The surface covered by the binder, on an MmcB family DNA repair protein from Bacteroidota, combined aromatic and aliphatic helical side chains with basic residues, two loops that each presented an aromatic ring, and a pair of adjacent glutamates. Every structure and binding outcome described here was computed, not measured.

Target sequence: MFETELDMSLKFEQYLKANFGSTFIKECQGLFGVPDFLFYVKQKKETSVIAFELKLKNWQRAAKQAFRYKMFSNTSYVVLPEATVGNALANIELFQKYNIGLAKFDMNGSFAILFKPKPTLPYSEELNKKVLSSVDFSRKRTRNAGVFFD

Starting 71-residue minibinder: QKEREEREAIERLEEDLIEDLKDIREEIREIIKNNGLSPEDVKEMYEALGEMGEFLFEIFNRQIKKYEKRQ

The two are predicted to dock like this:
């Protein structure tokens, strides 16, 4: 069990770098809510944006936050530790109905997607453009990101 | 004592829902004000507000169901 959200966040950052790449921003300001991570995936001609909201236990607050991130992201995930994810799983139909991702992540660095949302157009095209223009990852590569979309 | 605590818990959940609805409306207004959004983008944001309200209400309903069985 992670002791703090900061501990979880630091471990998740290492996990993203090691398994997918470094194309992310932490705690991006000026949007609709503040996602813990915005991860950018270049696919063909387009860049997709994945938001991640990490919580130690409170899946309801995490899901409320993750919904906000659909304003500017193509997909949004709630990420909970294995020890606490069971309550969110008991409510999986809510995640399915509103197309919010659910994943578990534990201290040994094991990550698993429990519900994969379908990619959608962000509710705000302008906020999505703001997110895409805030960084230049065009010369960076991502690996294995198909797990989020396929 | 226990029943009073349960009623107070329900009231807090209700207050949280109301505050969440006020917060998302205010935040959307602020984004519109500060970002020069197109009319189409504004329309999409208000449609999102509607869906988010439904989502928040469903969370609220699941939270209070455990208290409604006993009366």
């Amino acid at each position: 069990m992670f002791e703090t959200e900061l501990d979880m966040s630091l471990k998740f950052e290492q996990y993203l770098k090691a398994n997918f790449g470094s194309t992310f921003i932490k705690e991006c300001q000026g949007l609709f809510g503040v996602p813990d991570f915005l991860f950018y995936v270049k696919q063909k001609k387009e860049t997709s944006v994945i938001a991640f909201e990490l919580k130690l236990k409170n899946w309801q607050r995490a899901a409320k936050q993750a919904f906000r991130y659909k304003m500017f992201s193509n997909t949004s995930y709630v990420v909970l530790p294995e020890a606490t994810v069971g309550n969110a799983l008991a409510n999986i139909e809510l995640f399915q109905k509103y197309n919010i991702g659910l994943a578990k992540f534990d201290m040994n660095g094991s990550f698993a997607i429990l519900f994969k949302p379908k990619p959608t157009l962000p509710y705000s095209e302008e906020l999505n453009k703001k997110v895409l223009s805030s960084v230049d990852f065009s010369r960076k590569r991502t690996r294995n990101a198909g797990v989020f979309f396929d | 004592q226990k029943e009073r605590e349960e009623r107070e818990a329900i009231e807090r959940l209700e207050e949280d829902l109301i505050e969440d609805l006020k917060d998302i409306r205010e935040e959307i207004r602020e984004i519109i004000k500060n970002n020069g959004l197109s009319p189409e983008d504004v329309k999409e944001m208000y449609e999102a507000l509607g869906e988010m309200g439904e989502f928040l209400f469903e969370i609220f309903n699941r939270q209070i169901k455990k208290y409604e069985k006993r009366q």

On the binder's first helix, Asp20 and Glu27 formed salt bridges with target Lys64 and Arg68, respectively, while Ile24, Ile28 and Ile31 gathered around target Phe32. The second helix ran from target Glu126, past Tyr123 and Phe67, to Leu94 and Asn91. Each variant was built on and compared with the template, the best design up to that point.

In the first helix, p.Asp23Glu yielded a binder predicted to grip the target about as firmly as the template. Binder Asp23 had only grazed target Arg68, whereas the longer glutamate formed a salt bridge with it. Binder Glu27, however, lost its hydrogen bond to the backbone of target Gly33, and binder Met52 lost contact with Arg68, possibly offsetting the gain. The mutation was not kept.

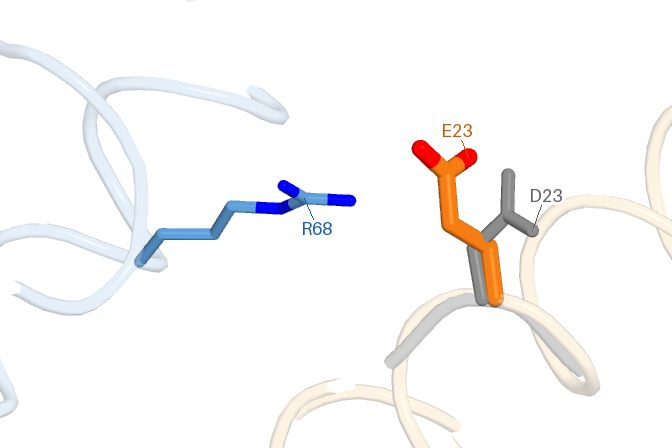
The p.Asp23Glu mutation beside target Arg68, with the old side chain gray, the new one orange and the target residue blue. The close-ups each come from a single predicted structure, whose polar contacts are dashed; the text follows the consensus of the predictions, so the two can differ.

Predicted affinity following p.Met52Leu and p.Phe55Val, both in the second helix, turned out far lower. Binder Phe55 had lain against target Ala63, Lys64, Phe67, Leu94, Tyr98 and Ile100, of which valine reached only Tyr98. Binder Leu52 retained target Phe67 and Arg68 but lost Phe32. Reduced hydrophobic burial was the likely cause, and the pair was discarded.

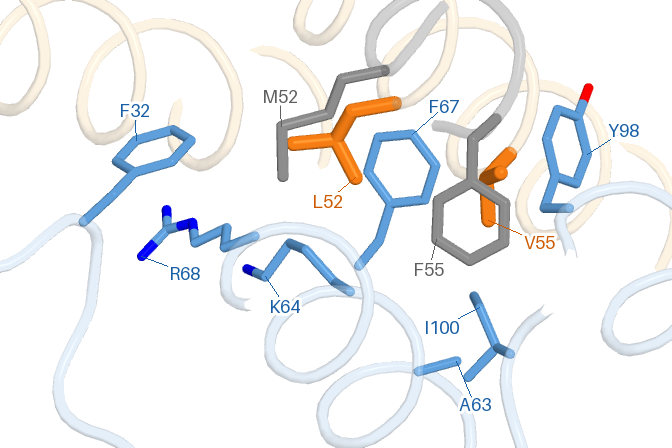
The p.Met52Leu and p.Phe55Val mutations among target Phe32, Phe67, Arg68 and Tyr98.

When p.Met52Val with p.Ile59Leu was assessed, the modelled variant bound less strongly than the template. Binder Val52 kept target Phe32 and Phe67 but fell short of Arg68, while binder Leu59 exchanged target Gln60 for Trp59. Binder Asp41 also lost hydrogen bonds to target Ser124 and Glu125. Neither mutation could be blamed alone, and neither was retained.

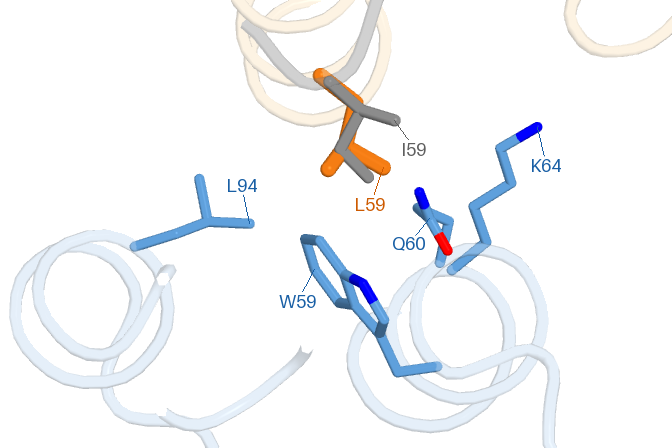
The p.Ile59Leu mutation with target Trp59, Gln60, Lys64 and Leu94.

Together, p.Glu54Tyr and p.Arg62Leu gave a binder expected to hold the target about as firmly as the template. Binder position 54 remained at the fringe of target Tyr98. Late in the second helix, Leu62 gave up the arginine's hydrogen bond to target Asn91 and its contact with Leu94, resting instead against target Trp59 and Asn91. The trade appeared even, and the template stood.

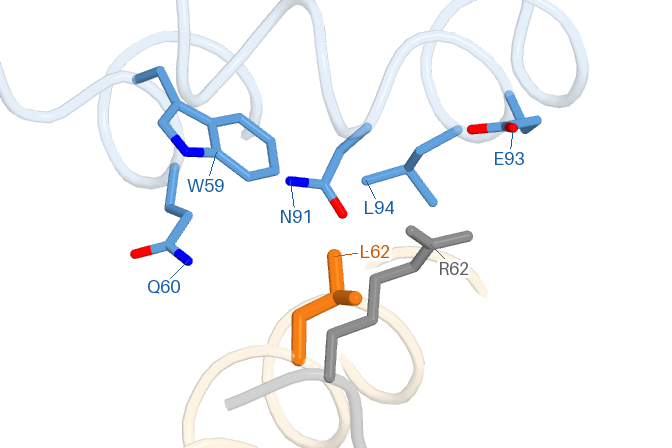
The p.Arg62Leu mutation near target Trp59, Asn91 and Leu94.

Computed affinity after p.Glu51Asp proved higher. In the middle of the binder's second helix, Glu51 had contacted target Phe67 and Tyr98 and hydrogen-bonded to Tyr123. Aspartate preserved that bond and the Phe67 contact while leaving Tyr98 to settle against Tyr123. The shorter side chain may have fitted more closely beside this ring, although binder Glu27 and Asp41 lost hydrogen bonds to target Gly33 and Ser124, respectively. This variant became the template.

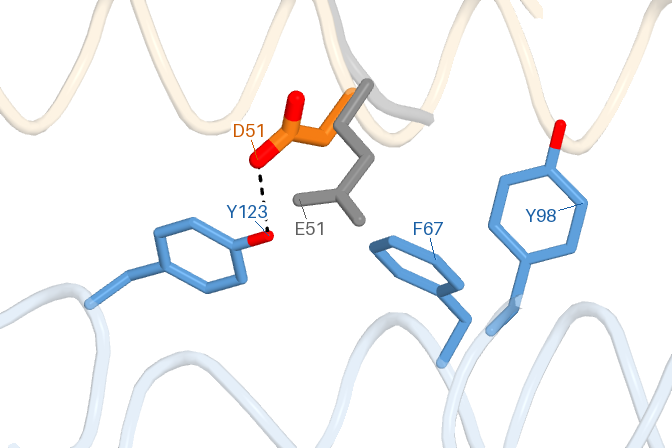
The p.Glu51Asp mutation among target Phe67, Tyr98 and Tyr123.

The variant carrying p.Ala9Glu and p.Glu54Ile was predicted to bind about as strongly as the new template. Binder position 9, early in the first helix, made no stable contact with either side chain, and binder Ile54 merely brushed target Tyr98, as glutamate had. Both sites seemed too peripheral to matter, and the mutations were dropped.

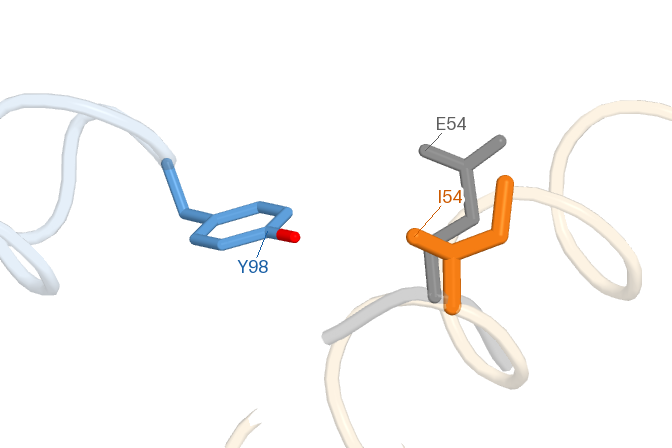
The p.Glu54Ile mutation beside target Tyr98.

Introducing p.Glu44Gln left the modelled grip about as firm as the template's. This second-helix residue made only glancing contact with target Tyr123 as either acid or amide, so removing its charge apparently neither made nor broke a useful interaction. Glutamate was kept.

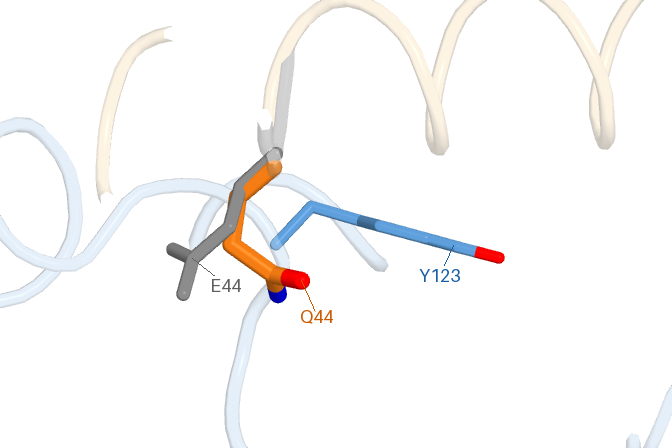
The p.Glu44Gln mutation beside target Tyr123.

Predicted affinity following p.Ala48Lys and p.Phe55Arg was far lower. In the template, binder Ala48 sat against target Tyr123, and binder Phe55 occupied the largely nonpolar site around target Phe67, Leu94 and Ile100. The variant could not be placed reliably on the target, so its contacts were unknown. Burying long, positively charged side chains at these sites was plausibly costly, and both were rejected.

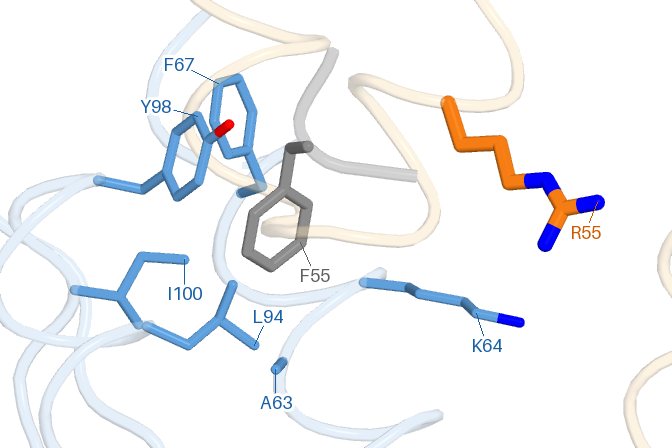
The p.Phe55Arg mutation, laid onto the template's pose, among target Lys64, Phe67, Leu94, Tyr98 and Ile100.

Assessed for binding, the p.Met45Val and p.Phe55Ala variant was computed to be far weaker than the template. Binder Ala55 retained only target Phe67 and Tyr98, and binder Val45 touched target Leu127 in place of the methionine's Met71, Tyr123 and Ser124. The binder shifted on the surface, and its Asp51 lost the hydrogen bond to target Tyr123. Shrinking both side chains probably unseated the second helix, and the pair was set aside.

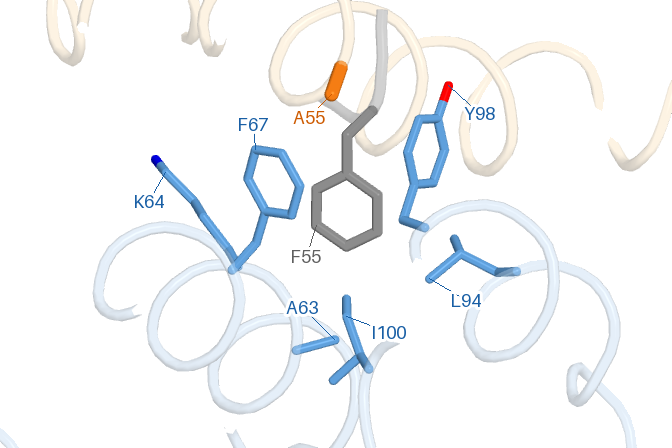
The p.Phe55Ala mutation among target Ala63, Phe67, Leu94, Tyr98 and Ile100.

On its own, p.Phe55Val yielded a binder predicted to grip far less firmly than the template. Valine reached target Phe67 and Tyr98 but not Ala63, Lys64, Leu94 or Ile100. This isolated binder position 55 as sufficient for a large loss, presumably because a small hydrophobic group could not fill the space occupied by the ring. Phenylalanine stayed.

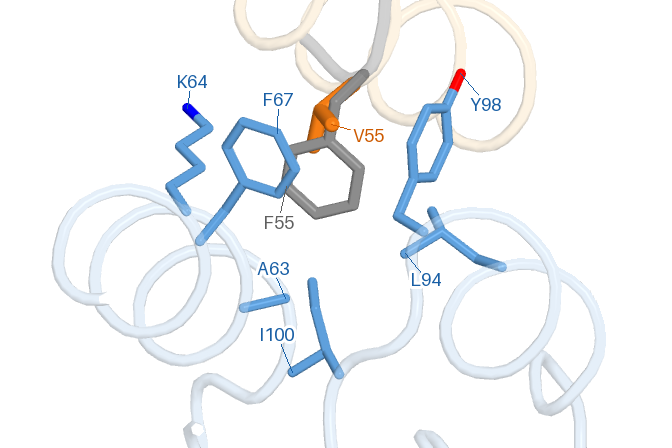
The p.Phe55Val mutation among target Ala63, Lys64, Phe67, Leu94, Tyr98 and Ile100.

Modelled affinity after p.Arg62Leu alone was essentially unchanged. The hydrogen bond to target Asn91 disappeared, and leucine only skimmed the nearby surface. Meanwhile, binder Ile59 gained contact with target Trp59, and binder Gln63 formed a hydrogen bond to target Gln60, which may have compensated. The mutation was not carried forward.

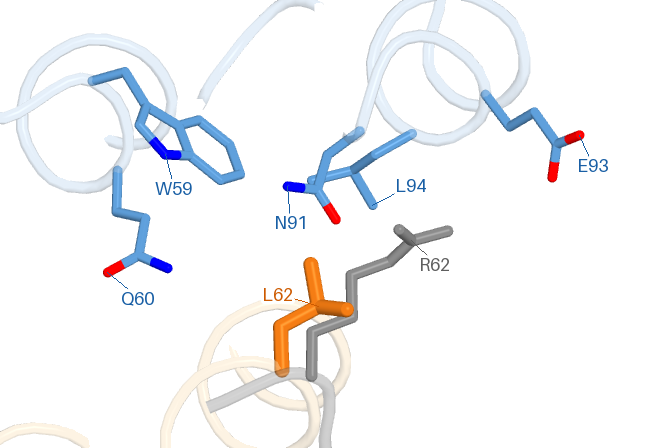
The p.Arg62Leu mutation with target Trp59, Gln60, Asn91 and Leu94.

The variant combining p.Asp20His and p.Gln63Leu was expected to bind less strongly than the template. Binder His20 still lay against target Lys64 but lacked the aspartate's salt bridge, while binder position 63 stayed marginal to target Gln60. Loss of the charge pair was the likelier explanation, since histidine is mostly neutral, but the mutations were not tested separately. Both were discarded.

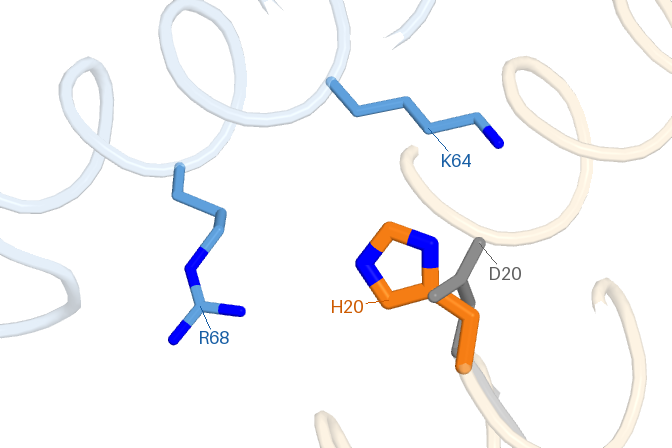
The p.Asp20His mutation near target Lys64 and Arg68.

With p.Ile28Met, the binder held the target about as firmly as the template in the prediction. Methionine took over the isoleucine's contact with target Phe32, suggesting that either hydrophobic side chain served at this first-helix site. New hydrogen bonds elsewhere, including one from binder Asn35 to target Lys130, brought no evident benefit, and isoleucine was retained.

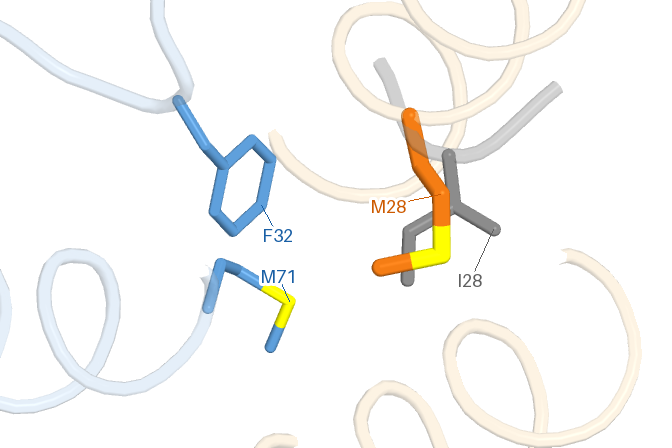
The p.Ile28Met mutation near target Phe32 and Met71.

Computed affinity following p.Asp51Val and p.Leu56Ala turned out lower. Binder Val51 contacted target Phe67 and Tyr98 but could not supply the aspartate's hydrogen bond to Tyr123. Binder Ala56 scarcely reached target Lys64, against which leucine had rested, and binder Phe55 lost target Leu94. Either the missing polar bond or the thinner packing could have been responsible, and neither mutation was kept.

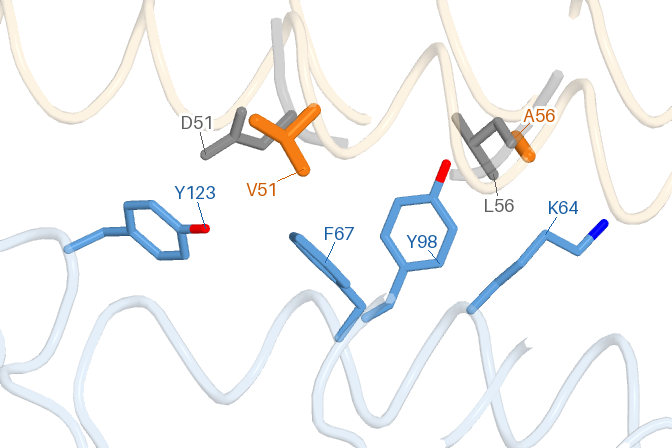
The p.Asp51Val and p.Leu56Ala mutations with target Lys64, Phe67, Tyr98 and Tyr123.

When p.Asp41Gln with p.Glu47Lys was assessed, the modelled variant bound more strongly than the template. Early in the second helix, binder Asp41 had sat close to the like charges of target Glu125 and Glu126, whereas neutral glutamine hydrogen-bonded to Glu125. Binder position 47 remained at the edge of target Tyr123. Elsewhere, binder Glu44 gained contact with Tyr123, and binder Arg62 formed a salt bridge with target Glu93. Relief of repulsion was a plausible explanation, though neither mutation was isolated. Both entered the template.

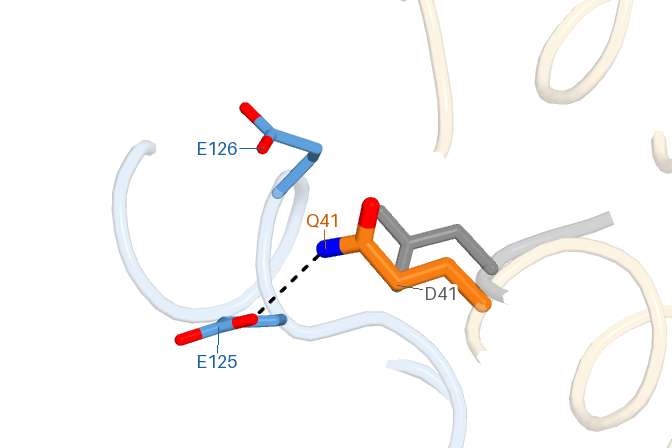
The p.Asp41Gln mutation beside target Glu125 and Glu126.

The pair p.Glu44Tyr and p.Arg62Ile produced a binder with about the same predicted grip as this template. Binder Tyr44 kept target Tyr123 and added packing and a hydrogen bond to the backbone of target Leu121. Binder Ile62 met target Trp59 but surrendered the arginine's interactions with Asn91, Glu93 and Leu94. Gains and losses may have cancelled, and the pair was not adopted.

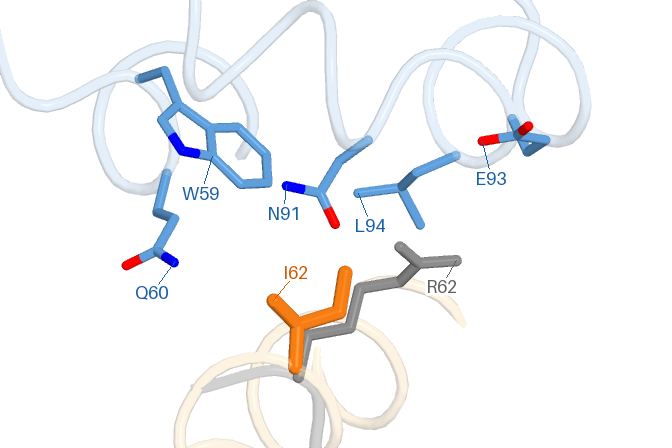
The p.Arg62Ile mutation near target Trp59, Asn91, Glu93 and Leu94.

Predicted affinity after p.Ala48Val was lower. Valine rested on target Tyr123 as alanine had, but binder Glu44 lost contact with that ring, and binder Asp51 lost both its hydrogen bond to it and its contact with target Phe67. The branched side chain probably crowded a closely fitted site, and alanine was kept.

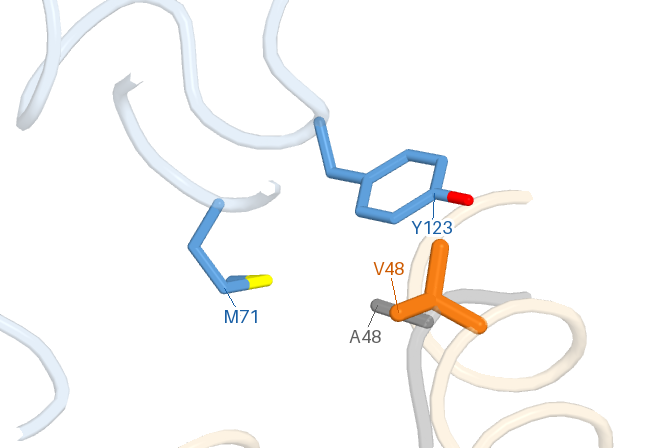
The p.Ala48Val mutation near target Met71 and Tyr123.

The best design overall carried p.Asp41Gln, p.Glu47Lys and p.Glu51Asp. It was predicted to bind more strongly than the starting design, with a confidently modelled interface.

Final sequence: QKEREEREAIERLEEDLIEDLKDIREEIREIIKNNGLSPEQVKEMYKALGDMGEFLFEIFNRQIKKYEKRQ

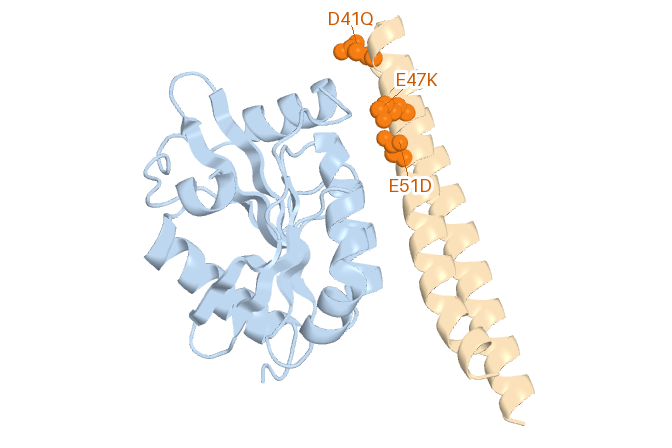
The whole final complex, with the target pale blue, the binder pale orange and the side chains from p.Asp41Gln, p.Glu47Lys and p.Glu51Asp as orange spheres.

Above all, the predictions favored a large aromatic side chain at binder position 55, where phenylalanine filled the site formed by target Ala63, Phe67, Leu94, Tyr98 and Ile100. Binder Met45, Met52, Leu56 and Ile59 extended this hydrophobic face, although they were changed only in paired mutations. The first-helix isoleucines covered target Phe32, with methionine tolerated at binder position 28. Around target Tyr123, the preferred binder residues were a small Ala48 and a short, hydrogen-bonding Asp51.

Paired mutations further suggested an acid at binder position 20, facing target Lys64, and a neutral hydrogen-bond donor at binder position 41, facing target Glu125 and Glu126 and accompanied by binder Lys47. Binder positions 9, 23, 44, 54 and 62 accepted the substitutions tried without predicted gain. The changes to avoid, according to the models, were shrinking or charging binder position 55, adding bulk at 48, removing the polar partners of target Lys64 and Tyr123, and leaving negative charge beside the target's glutamate pair.